The target was the bacterial anaerobic class I fumarate hydratase.

Target sequence: MDKHIQAPITKEVSESLRAGDYIYITGTIYTARDAAHKRMDETLARGETLPINIEGQAIYYMGPSPAREGRPIGSAGPTTSSRMDKYAPKLLDMGLAAMIGKGKRSKEVMDAIIRNKSVYLAAVGGAGALLSKCIKSSEVVAYEDLGTEAIRKLEVVDFPVIVVADCVGNNLYETAIKEYQKI

Starting minibinder: NEEAHRLYERVIRRFLSRFTEEHWVFISVVAVSYRNGRIWKRRLRRLMDVFREEGDEEILRALEEVDRRIR

The two are predicted to dock like this:
């Protein structure tokens, strides 16, 4: 069932999502990948606050976006989410509502999704061309020295994602492959 | 619609070794939508868009045949 949701995402909304849902996100989402996550983790280890308010936010693990046509963001496709697995549970425990990426997540991340009533989403479109049309603005808001891995604040309209893992323990990577491989 | 879904299953099995993890997410959504008695044609078209973007004409044409059989 197609659902349209606003970001930031409330617990009520994220708890209502189920694996297999197509959803369209409108509002603010943030990008961060490997280096940004490492730096956030180091910041927390020092007892300092993060450069963004994590509560109710969605973090999009946006991959490298080589400049092609002078656009603010070229390709907007995701990077491999498992590279953030060691960082994600702490952020989820701090109130992160959603992660957007591709690929499987560890058991530890799945457990954190369940206990925090959060969600893991896959970006629709793969190559990023469709996704870049949904991105209406982009602004570096932290870790500018990380360049392409800086934390960006995106304003999106109808940003298309699929719920891959929900807070009741469903996980699309586990169910569908098993069905077809048994045949 | 049952016949169209059987063709879908044959198409997925035909190309089984060629699907990435990302493809499996879209394939799963189509399957779940059909099993829940929902309109799965839109979900199938999203999967077709993935292969259209990647330029895989062989898989795309096979899925177009499935799409044509859904009312």
């Amino acid at each position: 069932m197609d659902k349209h949701i606003q970001a930031p995402i409330t617990k009520e909304v994220s708890e209502s999502l189920r694996a297999g849902d197509y959803i369209y996100i409108t509002g603010t989402i943030y990008t961060a990948r490997d280096a940004a996550h490492k730096r956030m983790d180091e910041t927390l280890a020092r007892g300092e606050t993060l450069p963004i308010n994590i509560e109710g936010q969605a973090i999009y693990y946006m991959g490298p976006s080589p400049a092609r046509e002078g656009r603010p963001i070229g390709s907007a496709g995701p990077t491999t989410s498992s590279r953030m697995d060691k960082y994600a549970p702490k952020l989820l425990d701090m109130g992160l509502a959603a992660m957007i990426g591709k690929g499987k997540r560890s058991k530890e991340v799945m457990d954190a999704i369940i206990r925090n009533k959060s969600v893991y989403l896959a970006a629709v479109g793969g190559a990023g061309a469709l996704l870049s049309k949904c991105i209406k603005s982009s602004e570096v808001v932290a870790y500018e020295d990380l360049g392409t891995e800086a934390i960006r604040k995106l304003e999106v309209v109808d940003f298309p994602v699929i719920v891959v893992a929900d807070c009741v323990g469903n996980n699309l990577y586990e169910t569908a492959i098993k069905e077809y491989q048994k045949i | 619609n049952e016949e169209a879904h059987r063709l879908y299953e044959r198409v997925i099995r035909r190309f089984l070794s060629r699907f990435t993890e990302e493809h499996w997410v879209f394939i799963s959504v189509v399957a779940v939508s059909y099993r829940n008695g929902r309109i799965w044609k839109r979900r199938l078209r999203r999967l077709m868009d993935v292969f259209r973007e990647e330029g895989d004409e062989e898989i795309l044409r096979a899925l177009e045949e499935v799409d044509r059989r859904i009312r």

All structures and outcomes here were computed, and none was tested in the laboratory.

The first mutant, E21→D, shortened an acid on binder helix 2 that lay against target K104 and Y173. It scored level with the starting design, which remained the parent. Aspartate kept both contacts, suggesting that the extra length was dispensable.

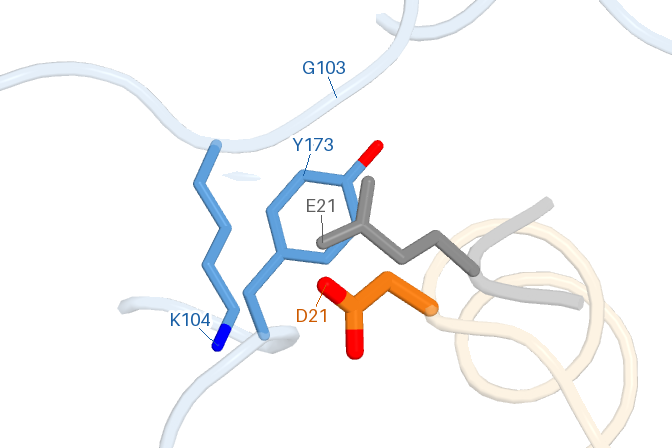
E21→D beside target G103, K104 and Y173, with the old side chain gray, the new one orange and target residues blue. Only one of the repeated predictions is pictured each time, with dashes for its possible hydrogen bonds; the discussion ignores those that don't recur across predictions.

E21→M removed that charge, while R35→L replaced a loop arginine salt-bridged to target E179. The calculation strongly disfavored the pair and could not place the binder reliably. Losing either charge may have contributed.

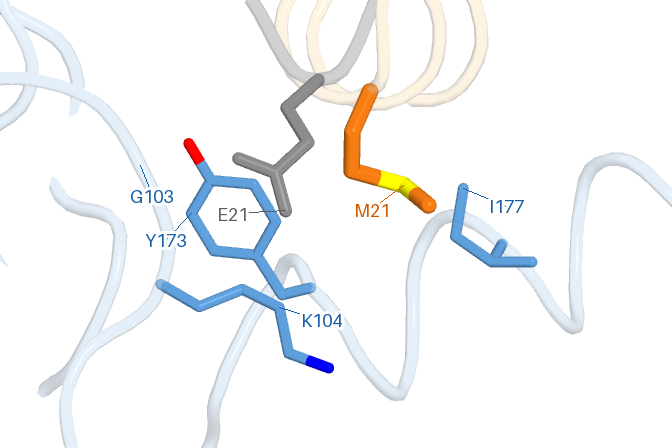
E21→M near target K104, Y173 and I177.

S28→E changed a helix 2 serine touching target L172, and R35→K altered the partner of target E179. This mutant scored below the parent, with a pose too uncertain to reveal why.

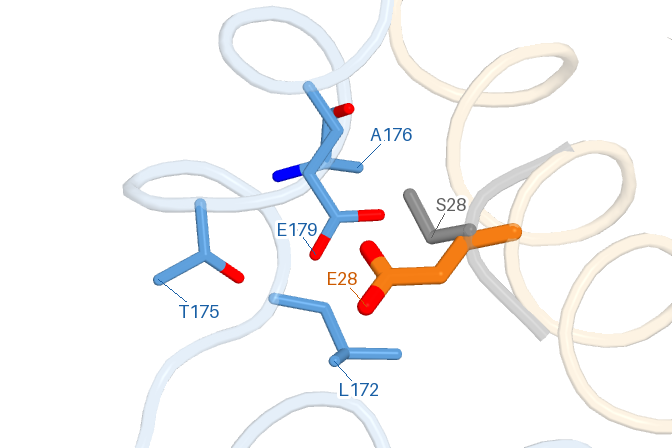
S28→E near target L172, A176 and E179.

On helix 2, F26→Q removed a ring from target V124 and I162, while S28→F put one beside target L172. The mutant was predicted to bind far better and became the parent. The binder shifted, and F28 spread across target L172, A176, E179, Y180 and I183, whereas Q26 made only glancing contact. Binder E21 gained a salt bridge to target K104, although binder R35 lost its own. Burial of the new ring probably helped, but neither mutation was tested alone.

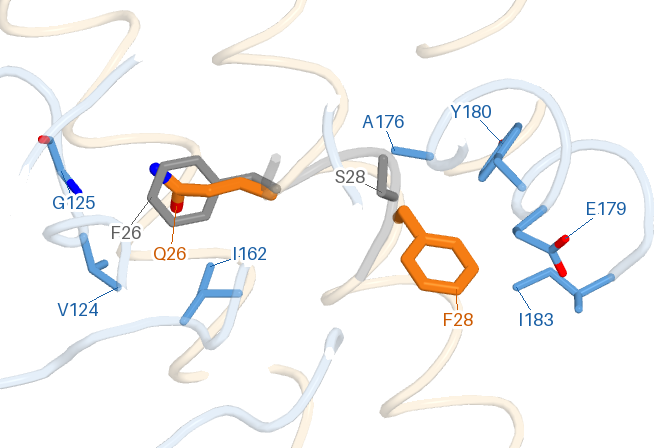
S28→F and F26→Q with target V124, I162, A176 and Y180.

I27→V trimmed a helix 2 contact with target Y180, while R38→M and R42→A replaced helix 3 arginines that grazed target M1 and Y24. The calculation disfavored the combination. V27 still met target Y180 and M38 still grazed target M1, but A42 had no lasting partner. These small changes did not clearly explain the loss.

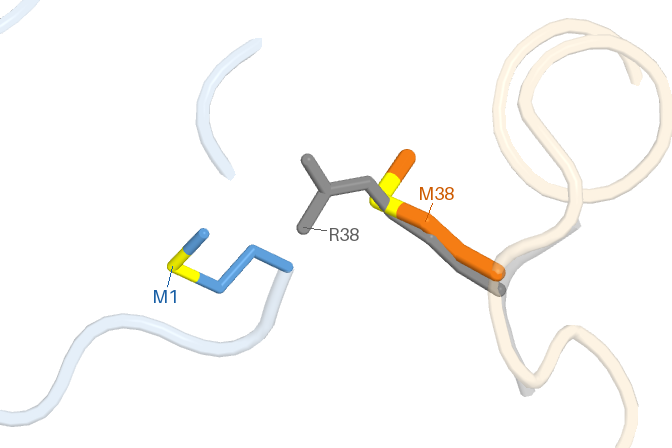
R38→M beside target M1.

The next mutant combined I12→V, on helix 1 against target Y180, with F28→L at the newly placed ring and R43→M, on helix 3 against target D2 and Y22. It scored far below the parent. No dependable pose emerged, though smaller hydrophobic side chains and the removal of a salt bridge to target D2 were plausible costs.

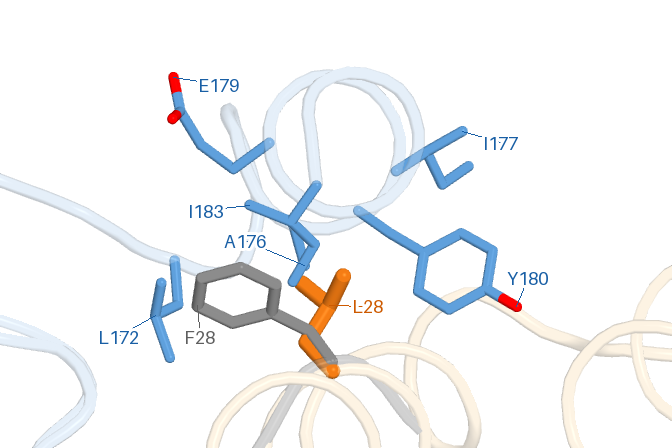
F28→L, laid onto the parent's pose, with target L172, A176 and Y180.

V29→K replaced a helix 2 valine resting on target Y22 and I162. Predicted binding was far worse, and the binder's position became uncertain. This nonpolar patch probably could not accommodate a long, charged side chain.

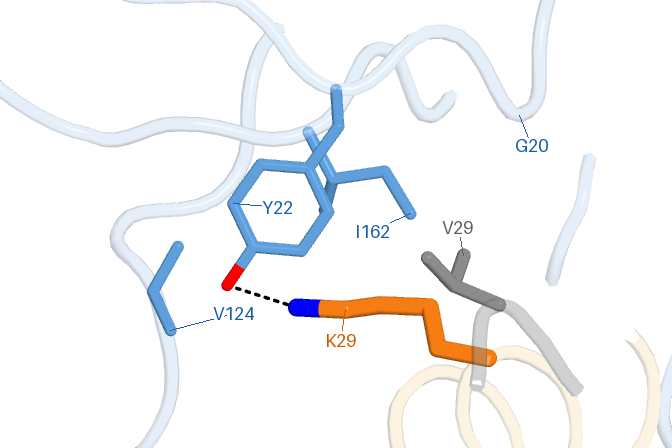
V29→K near target G20, Y22 and I162.

E21→D was tried again, now with the glutamate salt-bridged to target K104. The calculation was indifferent, and the parent stayed. Aspartate preserved the bridge, so either acid appeared to serve.

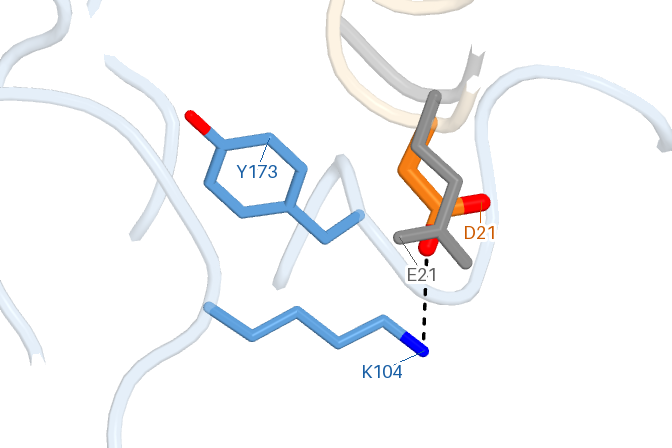
E21→D beside target K104 and Y173.

W24→S removed a helix 2 ring from target I177 and Y180, and E53→Q neutralized a helix 3 acid lying on target G126 and A127. The mutant was predicted to bind worse. In a shifted pose, S24 made no stable contact, Q53 only brushed target K133, and the bridge to target K104 was gone. Either mutation could have loosened an anchor.

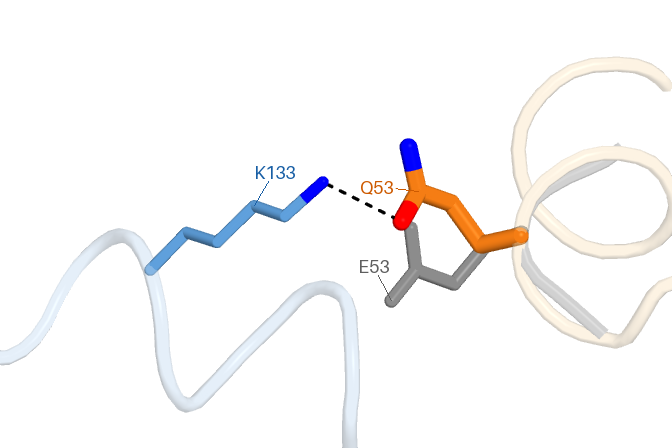
E53→Q near target K133, with the parent laid onto the new pose.

E22→D shortened a helix 2 acid that touched target K102 and hydrogen-bonded to target Y173 and the G103 backbone. Strongly favored by the calculation, it was carried forward. D22 kept both hydrogen bonds, while binder E21, V29 and R46 gained contacts with target Y173, G20 and G125, respectively. Making the same bonds with a shorter side chain probably let the binder sit closer.

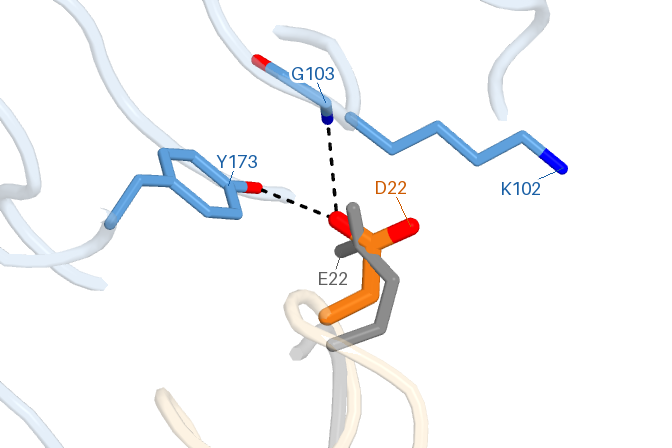
E22→D with target K102, G103 and Y173.

I27→T made a contact with target Y180 more polar. With it, on helix 3, came R46→F, where arginine lay on target G125 and L130, and V50→A, where valine skimmed target G125 and G126. The mutant scored far below the parent. T27 hydrogen-bonded to target Y180 and F46 covered a broad patch including target Y22, Y24 and P160, but binder V25 lost target I162 and V164, and binder F28 lost target L172. The gains may have come at the expense of central packing.

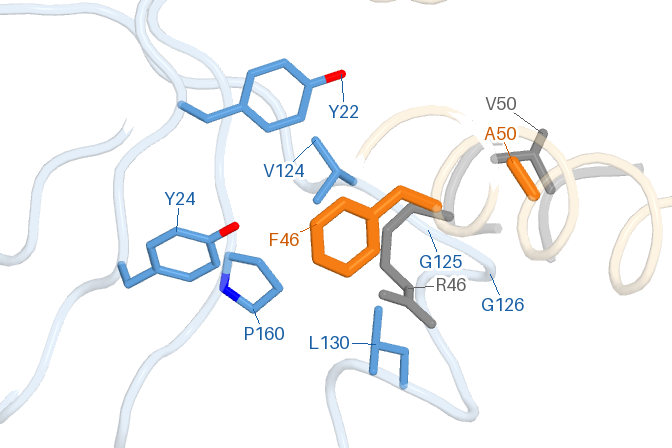
R46→F and V50→A with target Y22, Y24, G125 and L130.

E21→D, beside target K104, was next combined with F28→Q, at the ring spanning target L172 to I183, and V32→R, at a helix 2 contact with target I183. Predicted binding worsened. Q28 hydrogen-bonded to the target L172 backbone but no longer reached target E179, Y180 or I183, and R32 merely grazed target G20. Since E21→D had been neutral before, the missing ring was a likelier cause.

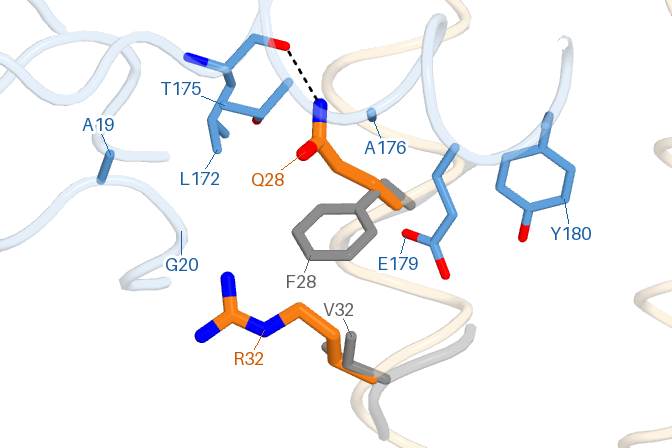
F28→Q and V32→R with target G20, L172, A176 and Y180.

W24→L reduced the side chain on target I177 and Y180, F28→Y added a hydroxyl to the ring over target A176, and R46→A truncated the arginine on target G125 and L130. The calculation strongly disfavored this set. L24 kept target Y180 but Y28 did not, A46 made little contact, and binder V25 again left target I162 and V164. Poorer seating of helix 2 was a possible reason.

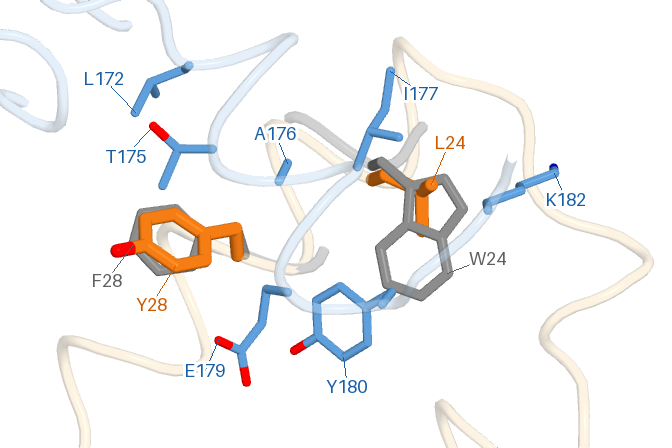
F28→Y and W24→L with target L172, T175, Y180 and K182.

E9→R reversed a helix 1 charge at the fringe of target Y180 and I183, and E53→R reversed one hydrogen-bonded to the target A127 backbone. The mutant was predicted to bind far worse. R9 settled against target Y180 and I183, but R53 lost hold of the target loop. Arginine's side chain cannot accept backbone hydrogen bonds as glutamate's can, which may have mattered.

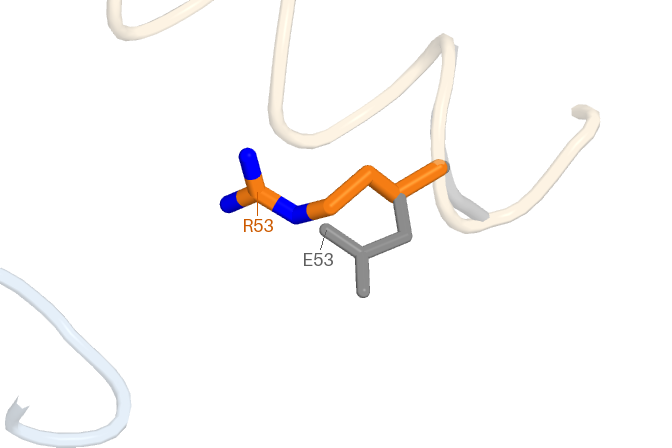
E53→R, with the parent laid onto the new pose.

W24→L, at target I177 and Y180, was then joined by Q26→F, at target V124, and V32→R, at target I183. This mutant scored above the parent and replaced it. F26 reached target Y22, V124, G125 and I162, L24 kept target Y180, and R32 had no regular partner. Binder E9 and L16 also engaged target Y180. The ring plausibly filled the nonpolar patch better than glutamine, though its effect was not isolated.

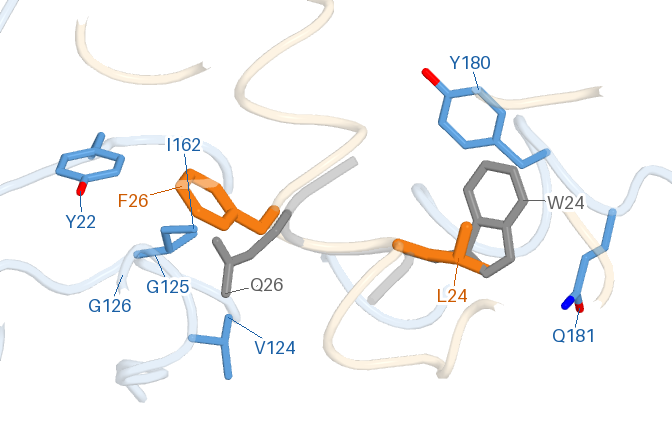
Q26→F and W24→L with target Y22, V124, I162 and Y180.

D22→V and E53→L replaced acids that hydrogen-bonded to the target, the former at G103 and Y173, the latter at the G128 and A129 backbone. The pair was heavily disfavored by the calculation. V22 retained only target K102, and L53 only target A127. Nonpolar side chains could not supply those bonds, the likely reason for the drop.

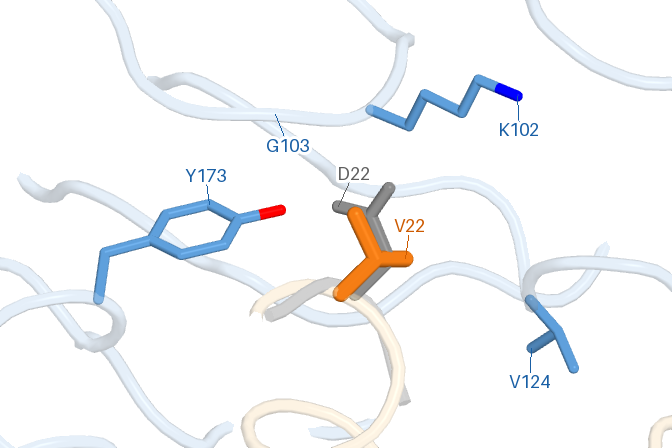
D22→V with target K102, G103, V124 and Y173.

F26→L replaced the ring on target Y22, V124, G125 and I162, while R32→H changed a residue with no consistent contact. The mutant scored far below the parent. L26 held only target V124, H32 hardly reached target E179, and binder V25 lost target V124 and I162. Leucine seemed too small to span the patch.

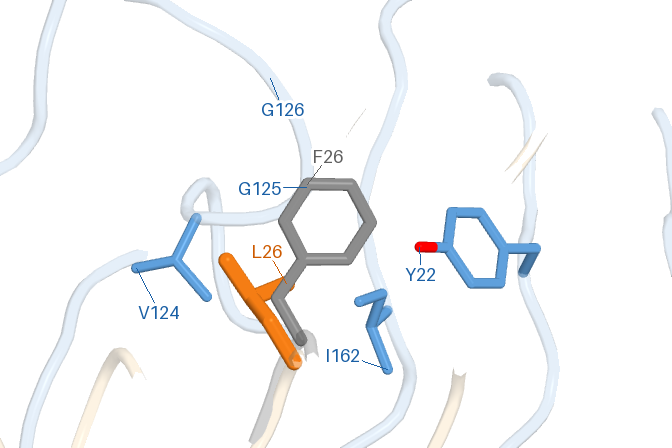
F26→L with target Y22, V124, G125 and I162.

F26→M replaced the same ring, alongside S17→P, at a helix 1 position without a steady partner, and R43→K, at target D2 and Y22. Predicted binding was much worse. K43 preserved the salt bridge and packing, but M26 lost target Y22 and I162, and binder V25 again lost target V124 and I162. Thinner packing, helix distortion by proline, or both could have been responsible.

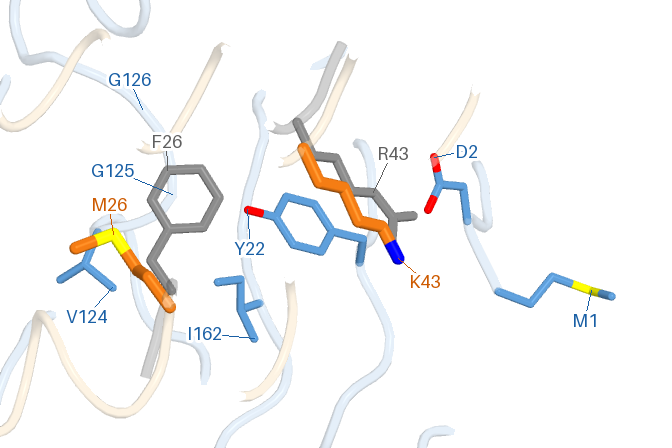
F26→M and R43→K with target D2, Y22, V124 and I162.

The best design overall carried E22→D, W24→L, S28→F and V32→R, with F26 restored, and was predicted to bind far better than the start, in a confidently modelled pose.

Final sequence: NEEAHRLYERVIRRFLSRFTEDHLVFIFVVARSYRNGRIWKRRLRRLMDVFREEGDEEILRALEEVDRRIR

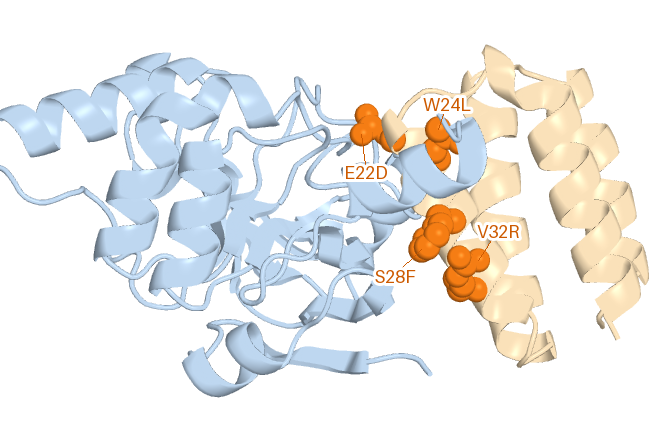
The final complex, with the target pale blue, the binder pale orange and side chains that differ from the start as orange spheres.

The predictions favored a hydrophobic face on binder helix 2: phenylalanine at 28 against the target helix from L172 to Y180, phenylalanine at 26 over target Y22, V124 and I162, and valines at 25 and 29 alongside. Binder I12, L16, L24 and I27 gathered around target Y180, with leucine sufficient at 24 in that setting.

Around this core, they favored polar anchors: a short aspartate at 22 for target G103 and Y173, either acid at 21 for target K104, and glutamate at 53 for the target backbone at G128 and A129. The best design also kept arginines at 42 and 43 for target D2, and at 46 for target Y22 and Y24.

Lysine at 29 was the clearest thing to avoid. Replacing either phenylalanine, removing the acids at 22 and 53, or replacing R46 was also disfavored, though only in combined mutants. Extra contacts elsewhere did not rescue predicted binding in any mutant where binder V25 lost its hold on target I162.